The target was a DUF4440 domain-containing protein from Exiguobacterium: METINLKQLSDERAALQVKGDLDAMRGIMHDEFRYVDSSGRQFDKETFLDQFVDPASVQWITQETVTFDETVAGEIALVQLLLEERFILGTNAYEGRFWVLHVYVKQEDTWLWQGGQSTMIHEV

The starting binder was an antibody Fv: VH: EVQLVESGGGLVQPGGSLKLSCAASGFRKFVLLLHWVRQASGKGLEWVGRILYKEKSEATAYAASMRGRLTISRDDSKNTAFLQMNSLKSDDTAMYYCVINISPFLKQWGQGTLVTVSS VL: DIVMTQSPLSLSVTPGEPASISCRSSQSLLYSRGNYFVEWYLQKPGQSPQPLIYLYFIRYSGVPDRFSGSGSGTDFTLKIIRVEAEDAGTYYCMQSVEEPNTFGQGTRLEIK

Here is the predicted structure of the unmutated complex.
């Protein structure tokens, strides 16, 4: 049985997001994708792509994985990340660190990004 | 602790020049985006311009009222931004602030530096 | 440039009573689905502006929960449920959808 490298898949996800590659990102996302952002707003696959990937809505500068932890249970994987993000929304630039939980599911020997939730870290 | 300190204000004659500084301390990384905002005595707030670090380059933008008379620059080794003002007029008299976002929920303004343009 | 118009320009409030300040823009402040880039500030005499609200309704860190923001499209409101003496000053709204970022003309809040 071949073991998927979830770290590599997670890094590819981040790189696609920074690149703003809508088609490639859509290809790694499950059709029933769900996400909750750090302000509590809910997104499905297409609304997530529209708001967090499309260069018309967000300009990513960097997205770095500071820590990576995984738990695999059969065909479901939980990935906990500490992400350091720098991005531009409108005329606002943001730099922040986020605790992030992502869910991946295995479908027909392919792992797809099923969704997640982000929590912003308050810098004191 | 994060701090922004403006300096370089003072009294100058019409047609003169001043260079303002905004020194940032307490940051772990260089500042991505810095705005200058001004306020004449007893008046509202006016955006003056900004400097953005983007992909190892710097991009500036300026308010139309100040176009051609301002240059915003930065020295990332000192985490300091500058506002060079030339051809100053009496209606440029104002308190000048620098402003940054430290995070999406925390914004920092400096205390301001006063520029007075008077004969 | 987007024009931000505040009303009222001045108001006087008894401590413990509510206050409400309106801000209207000359065009929609919708940046993306559900994102209106409106900010609110309080400037006390002799001080720099203090951030209160971003994304039209989210409080900046450390801002008391008696402050709340609401609105959509071109119409936005800052509310103070129970005004305290320390709330006196001038309130500004600002749009950060496009450059130049523009501020409302200010609303002076006085405590009776």
């Amino acid at each position: 049985m071949e073991t998927i490298n979830l770290k590599q898949l997670s890094d590819e996800r981040a790189a696609l997001q920074v690149k703003g590659d809508l088609d490639a990102m859509r290809g790694i996302m499950h059709d029933e994708f769900r996400y909750v952002d750090s302000s509590g707003r809910q997104f499905d696959k297409e609304t997530f792509l529209d708001q967090f990937v499309d260069p018309a809505s967000v300009q990513w500068i960097t997205q770095e994985t500071v820590t990576f932890d995984e738990t695999v249970a059969g065909e479901i994987a939980l990935v906990q990340l500490l992400l350091e993000e720098r991005f531009i929304l409108g005329t606002n630039a943001y730099e922040g660190r986020f605790w992030v939980l992502h869910v991946y599911v295995k479908q027909e020997d392919t792992w797809l990004w099923q969704g997640g939730q982000s929590t912003m870290i308050h810098e004191v | 602790e994060v701090q922004l300190v403006e300096s370089g204000g003072g009294l100058v004659q019409p047609g003169g020049s001043l260079k303002l500084s905004c020194a940032a301390s307490g940051f772990r990384k260089f500042v991505l985006l810095l705005h200058w905002v001004r306020q004449a005595s007893g008046k509202g707030l006016e955006w003056v311009g900004r400097i953005l670090y983007k992909e190892k380059s710097e991009a500036t933008a300026y308010a139309a009222s100040m176009r051609g008379r301002l240059t915003i620059s930065r020295d990332d080794s000192k985490n300091t931004a500058f506002l060079q003002m030339n051809s100053l007029k009496s209606d440029d008299t104002a308190m000048y602030y620098c402003v940054i976002n430290i995070s999406p929920f925390l914004k920092q303004w400096g205390q301001g530096t006063l520029v007075t343009v008077s004969s | 440039d987007i024009v931000m118009t505040q009303s009222p320009l001045s108001l006087s409030v008894t401590p413990g009573e509510p206050a409400s300040i309106s801000c209207r823009s000359s065009q929609s402040l919708l940046y993306s689905r559900g994102n209106y880039f409106v900010e609110w500030y309080l400037q006390k005499p002799g001080q720099s502006p203090q951030p209160l609200i971003y994304l039209y309704f989210i409080r900046y860190s450390g801002v008391p929960d008696r402050f709340s923001g609401s609105g959509s499209g071109t119409d936005f409101t800052l509310k103070i449920i129970r005004v305290e003496a320390e709330d006196a000053g001038t309130y500004y709204c600002m749009q950060s959808v496009e450059e130049p970022n523009t501020f409302g003309q200010g609303t002076r809040l006085e405590i009776k």

The site centred on target L89 to Y94, two strand segments joined by the G90 and T91 loop, with further contacts around R41, D50, Q51, M120 and H122. Binder residues are marked VH or VL, and unmarked residues are the target's. Numbering is sequential along each chain, not an antibody scheme. All structures and binding outcomes here were computed, not measured.

## Step 1: VL Y31M/S32G

With VL Y31M/S32G built in, the target was predicted to find the binder a tighter partner. The tyrosine had packed against S57, L89 and G90 and made hydrogen bonds to the target backbone; methionine kept only the G90 packing. VL G32 grazed D50, A56 and S57, while VL R33 gained a backbone hydrogen bond to D50 and VL E39 a hydrogen bond to N92. A more flexible loop may have settled better. Both swaps were kept.

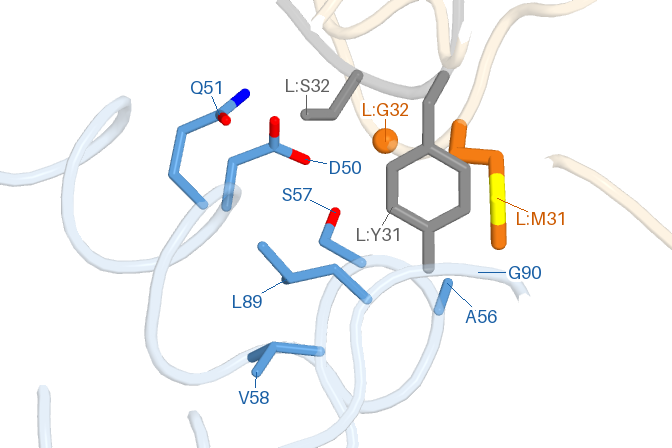
VL Y31M/S32G near D50, S57 and G90, with old side chains gray, new ones orange and target residues blue. The close-ups each come from a single predicted structure, whose polar contacts are dashed; the discussion ignores those that don't recur across predictions.

## Step 2: VH S103I and VL N101T

With VH S103I and VL N101T, the modelled binder appeared to bind less tightly. VH 103 moved from M120 to E95 and G96, and VL 101 lost its hydrogen bond to T91. Threonine may have been too short to replace the amide, though either swap could have been responsible. Both were dropped.

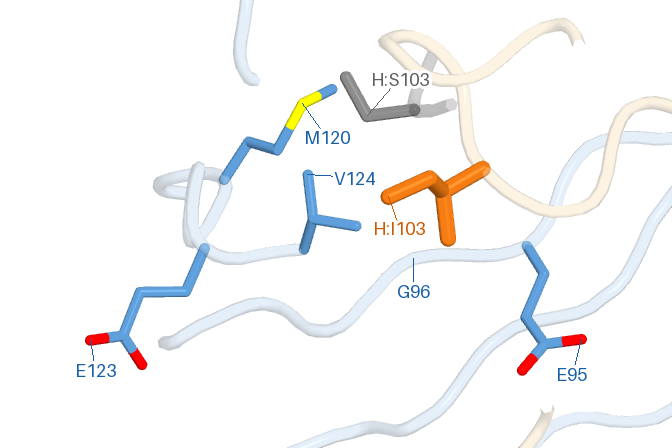
VH S103I with E95, G96 and M120.

## Step 3: VL N35F/S96A

Once VL N35F/S96A was made, predicted recognition deteriorated sharply. VL N35 had hydrogen-bonded to R41 and Q51, which a phenyl ring cannot do, and VL S96 to T91. The variant could not be placed reliably on the target, so its contacts were unknown. Neither swap was kept.

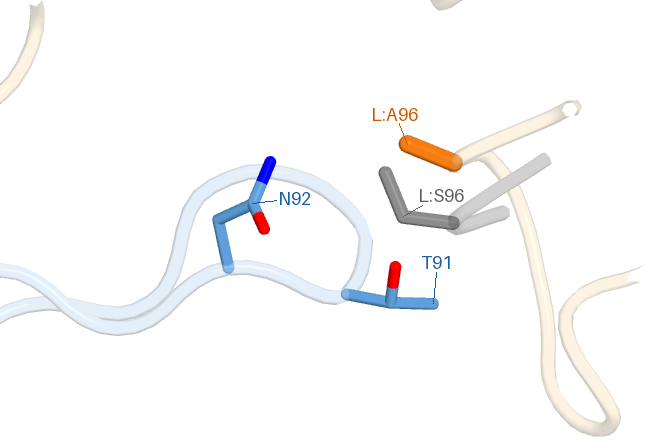
VL S96A beside T91 and N92.

## Step 4: VL M31Y

VL M31Y left the computed hold looser than in the best design so far. Tyrosine added packing on S57 to that on G90, but VL R33 lost its backbone bond to D50. This reversal isolated a preference for methionine next to VL G32, perhaps because the rigid ring shifted the loop. Methionine stayed.

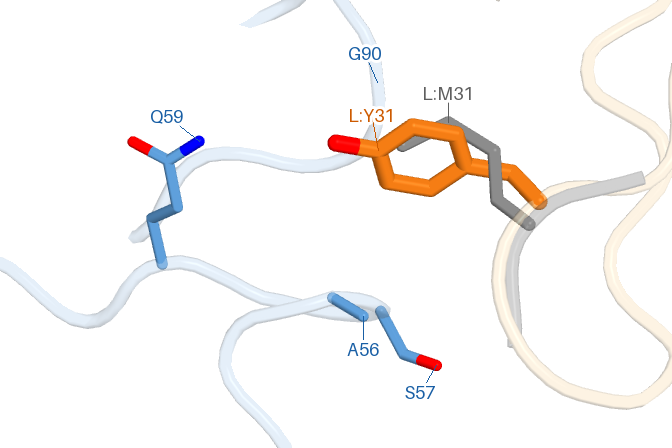
VL M31Y near A56, S57 and G90.

## Step 5: VL I58N/S96A

VL I58N/S96A gave a binder predicted to be on par with the best design so far, and was not kept. VL 58 went from packing against R41 to brushing it and S39. VL A96 retained the T91 hydrogen bonds, which used its backbone. That pointed to VL N35F as the likelier problem in step 3, although it was never tried alone.

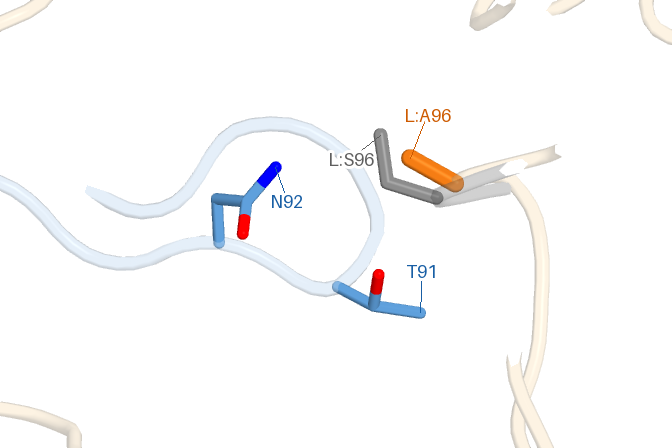
VL S96A with T91 and N92.

## Step 6: VH F105D

With VH F105D engineered in, the target was expected to find a tighter partner. Phenylalanine had lain against S38, S39 and M120; aspartate kept just M120. An unfavorable approach between VH R28 and the similarly positive R97 also disappeared. That relief, or a polar group suiting these surroundings, may have outweighed the lost packing. The swap was carried forward.

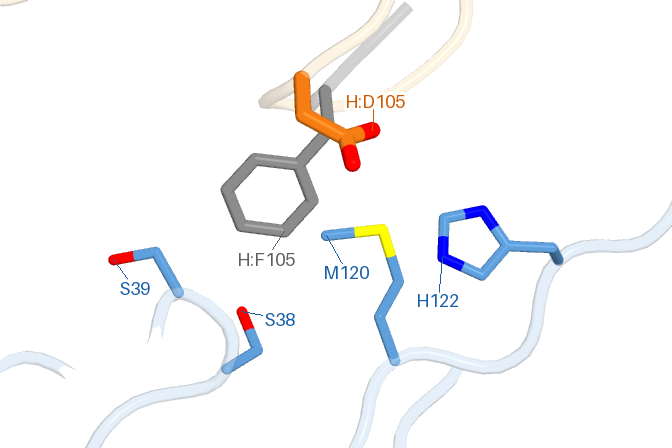
VH F105D among S38, S39, M120 and H122.

## Step 7: VL F37A

With VL F37A, the binder appeared to bind just as tightly in the prediction. Alanine gave up the ring's contacts with L89 and G90, but VL M31 and VL L55 picked up L89, and VL G32 formed a backbone bond with A56, possibly compensating. The swap was set aside.

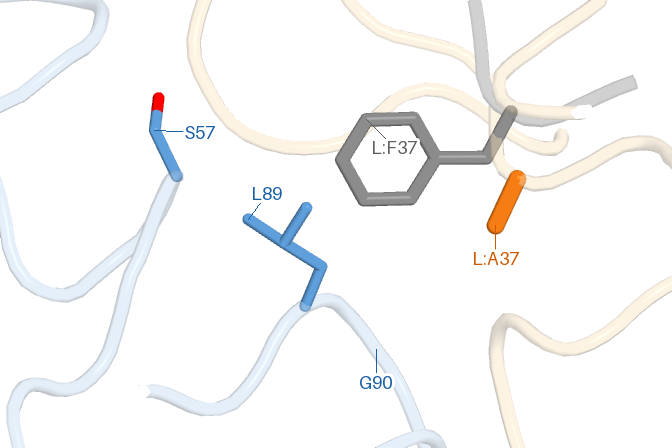
VL F37A near S57, L89 and G90.

## Step 8: VH N101D and VL E98D

After VH N101D and VL E98D, computed recognition continued essentially unaltered. VH 101 still rested on Y94, and VL 98 still only skimmed T91. Elsewhere, a new salt bridge from VH K29 to E95 may have been offset by renewed repulsion at R97 and a lost bond from VH H35 to T91. Neither swap stayed.

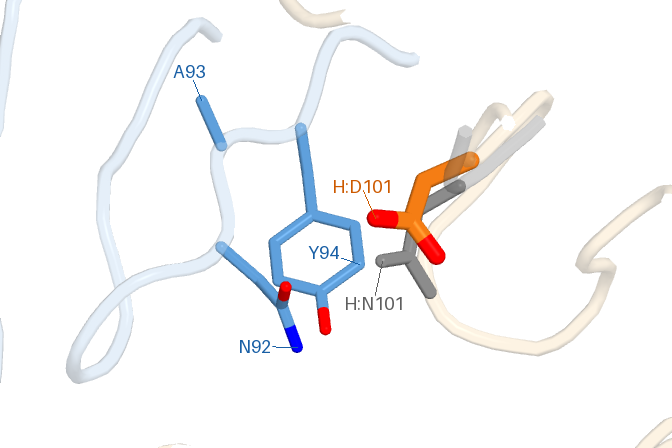
VH N101D alongside N92, A93 and Y94.

## Step 9: VL S96L

VL S96L left the predicted hold tighter. Leucine preserved the backbone bonds to T91 and added packing against N92, which also gained a hydrogen bond from VH N101. Some hydrogen bonds elsewhere were lost, but the larger side chain plausibly filled space that serine and alanine could not. It joined the best design so far.

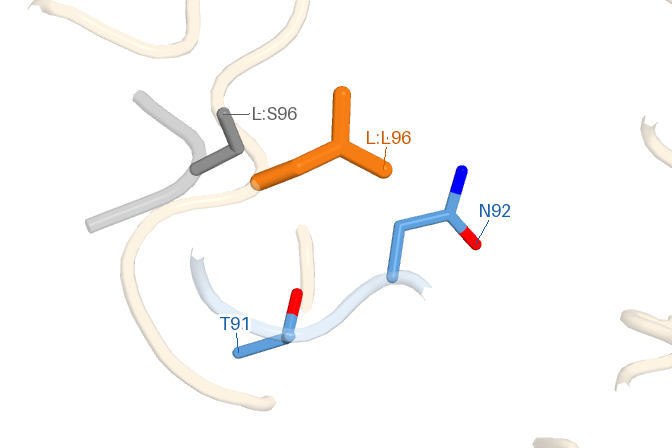
VL S96L next to T91 and N92.

## Step 10: VH F30N

VH F30N was, by prediction, likely on par with the best design so far. Both side chains only grazed E95, suggesting that this position contributed little directly. Phenylalanine remained.

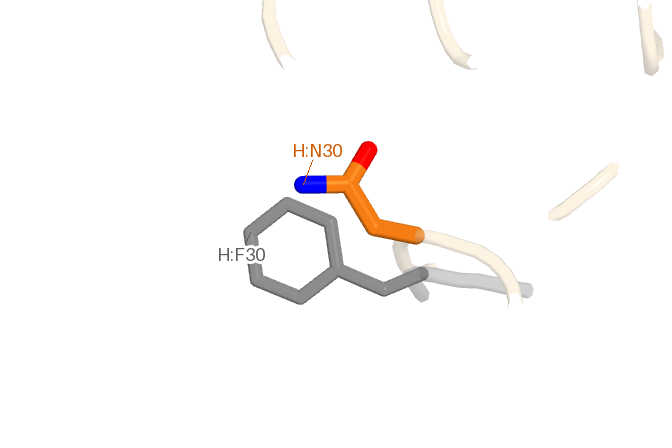
VH F30N, with no target residue near enough to draw.

## Step 11: VL F37I

With VL F37I installed, the target was predicted to find the binder much the same partner. Isoleucine kept L89 but lost the ring's contacts with N92 and Y94. As with alanine, VL L55 came to rest on L89, perhaps cushioning the change. The swap was not adopted.

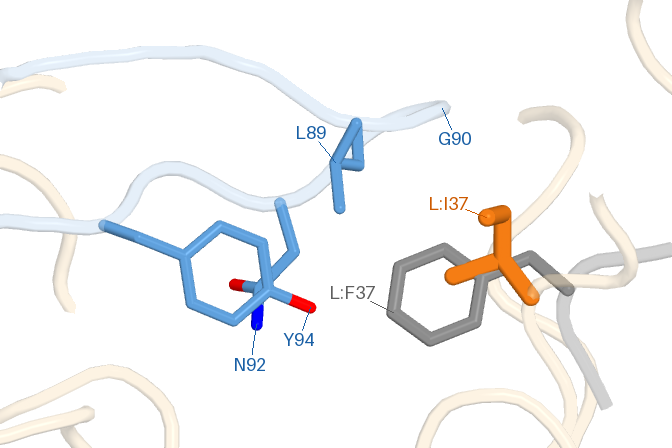
VL F37I with L89, G90, N92 and Y94.

## Step 12: VL F37M/L96Y

With VL F37M/L96Y, the modelled binder appeared to bind more tightly. Methionine covered L89 and G90, where phenylalanine had covered L89, N92 and Y94. Tyrosine kept leucine's T91 bonds and N92 packing. A flexible chain and a broad ring may have fitted the target loop better together, but the contacts did not clearly explain the gain, and neither swap was isolated. Both were kept.

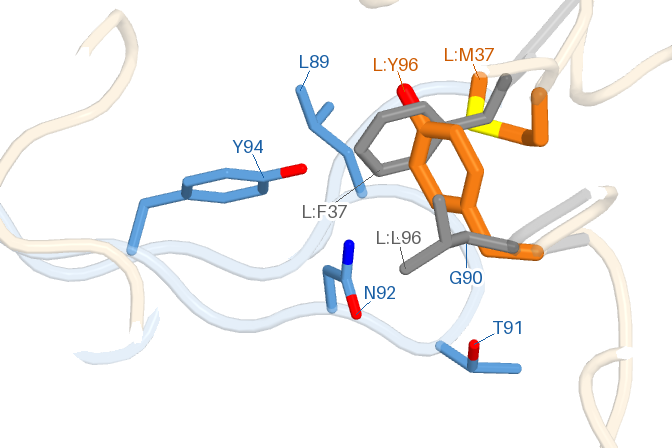
VL F37M/L96Y around L89, G90, T91 and N92.

## Step 13: VH L32V and VL E39D

When VH L32V and VL E39D were made, predicted recognition deteriorated. VH 32 traded A93 for E95, and VL 39 lost its faint contact with N92 and Y94. VH D105 and VH L106 also stopped packing against H122. Shortening either side chain may have disturbed how the binder sat, and both swaps were discarded.

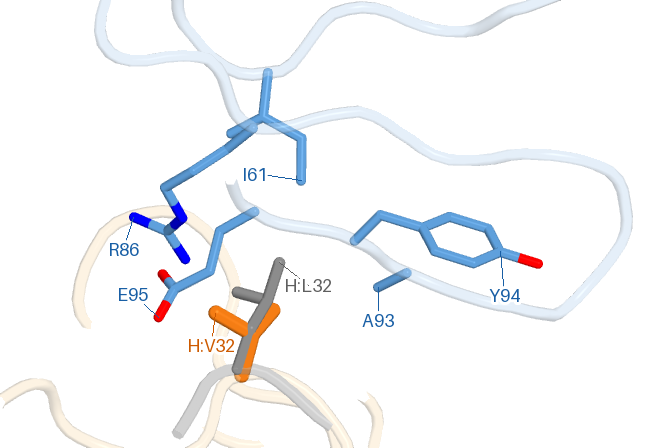
VH L32V near R86, A93 and E95.

## Step 14: VL E98A

VL E98A left the computed hold as it was, and was not kept. Either residue only brushed T91. VH R28 moved clear of R97 without benefit, which suggested that this repulsion alone did not explain step 6.

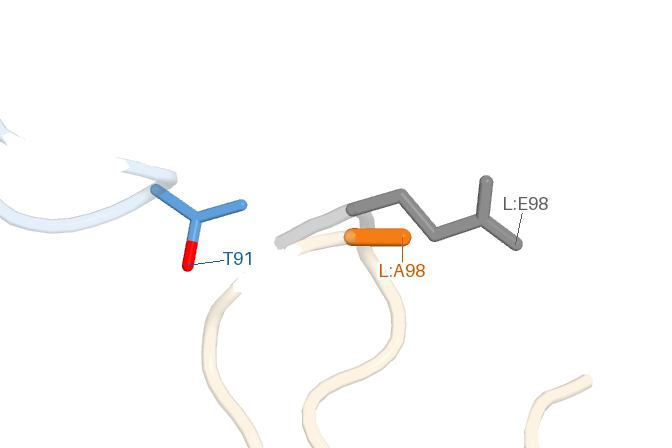
VL E98A beside T91.

## The resulting design and what the target wanted

The best design came from step 12, carried VH F105D and VL Y31M/S32G/F37M/S96Y, and was predicted to bind far better than the start, with a confidently modelled interface: VH: EVQLVESGGGLVQPGGSLKLSCAASGFRKFVLLLHWVRQASGKGLEWVGRILYKEKSEATAYAASMRGRLTISRDDSKNTAFLQMNSLKSDDTAMYYCVINISPDLKQWGQGTLVTVSS VL: DIVMTQSPLSLSVTPGEPASISCRSSQSLLMGRGNYMVEWYLQKPGQSPQPLIYLYFIRYSGVPDRFSGSGSGTDFTLKIIRVEAEDAGTYYCMQYVEEPNTFGQGTRLEIK

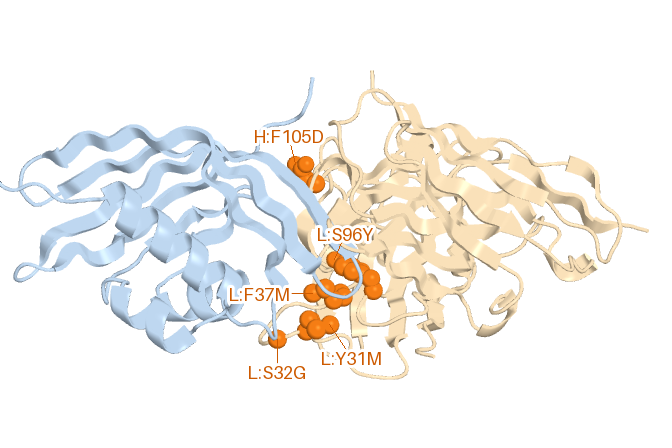
The whole final complex, with the target pale blue, the binder pale orange and side chains changed from the start as orange spheres.

The predictions favored a close fit around L89 to Y94. VL 96 held T91 through its backbone and did best with a large side chain, leucine or tyrosine, against N92. VL N101 and VH H35 supplied hydrogen bonds to T91 and N92, while VH L32, VH L33 and VH P104 provided nonpolar packing. VL 37 was tolerant, with methionine part of the best combination.

On one flank, the predictions favored methionine over tyrosine at VL 31 beside VL G32, with positive VL R33 against D50 and the VL N35 amide against Q51. On the other, they preferred aspartate to phenylalanine at VH 105, where it ended up hydrogen-bonded to H122.

They argued most strongly against an aromatic ring at VL 35, and also against isoleucine at VH 103 and shorter residues at VH 32, VL 39 and VL 101, though all these warnings came from paired swaps. The changes tried at the marginal positions VH 30 and VL 98 offered no predicted gain.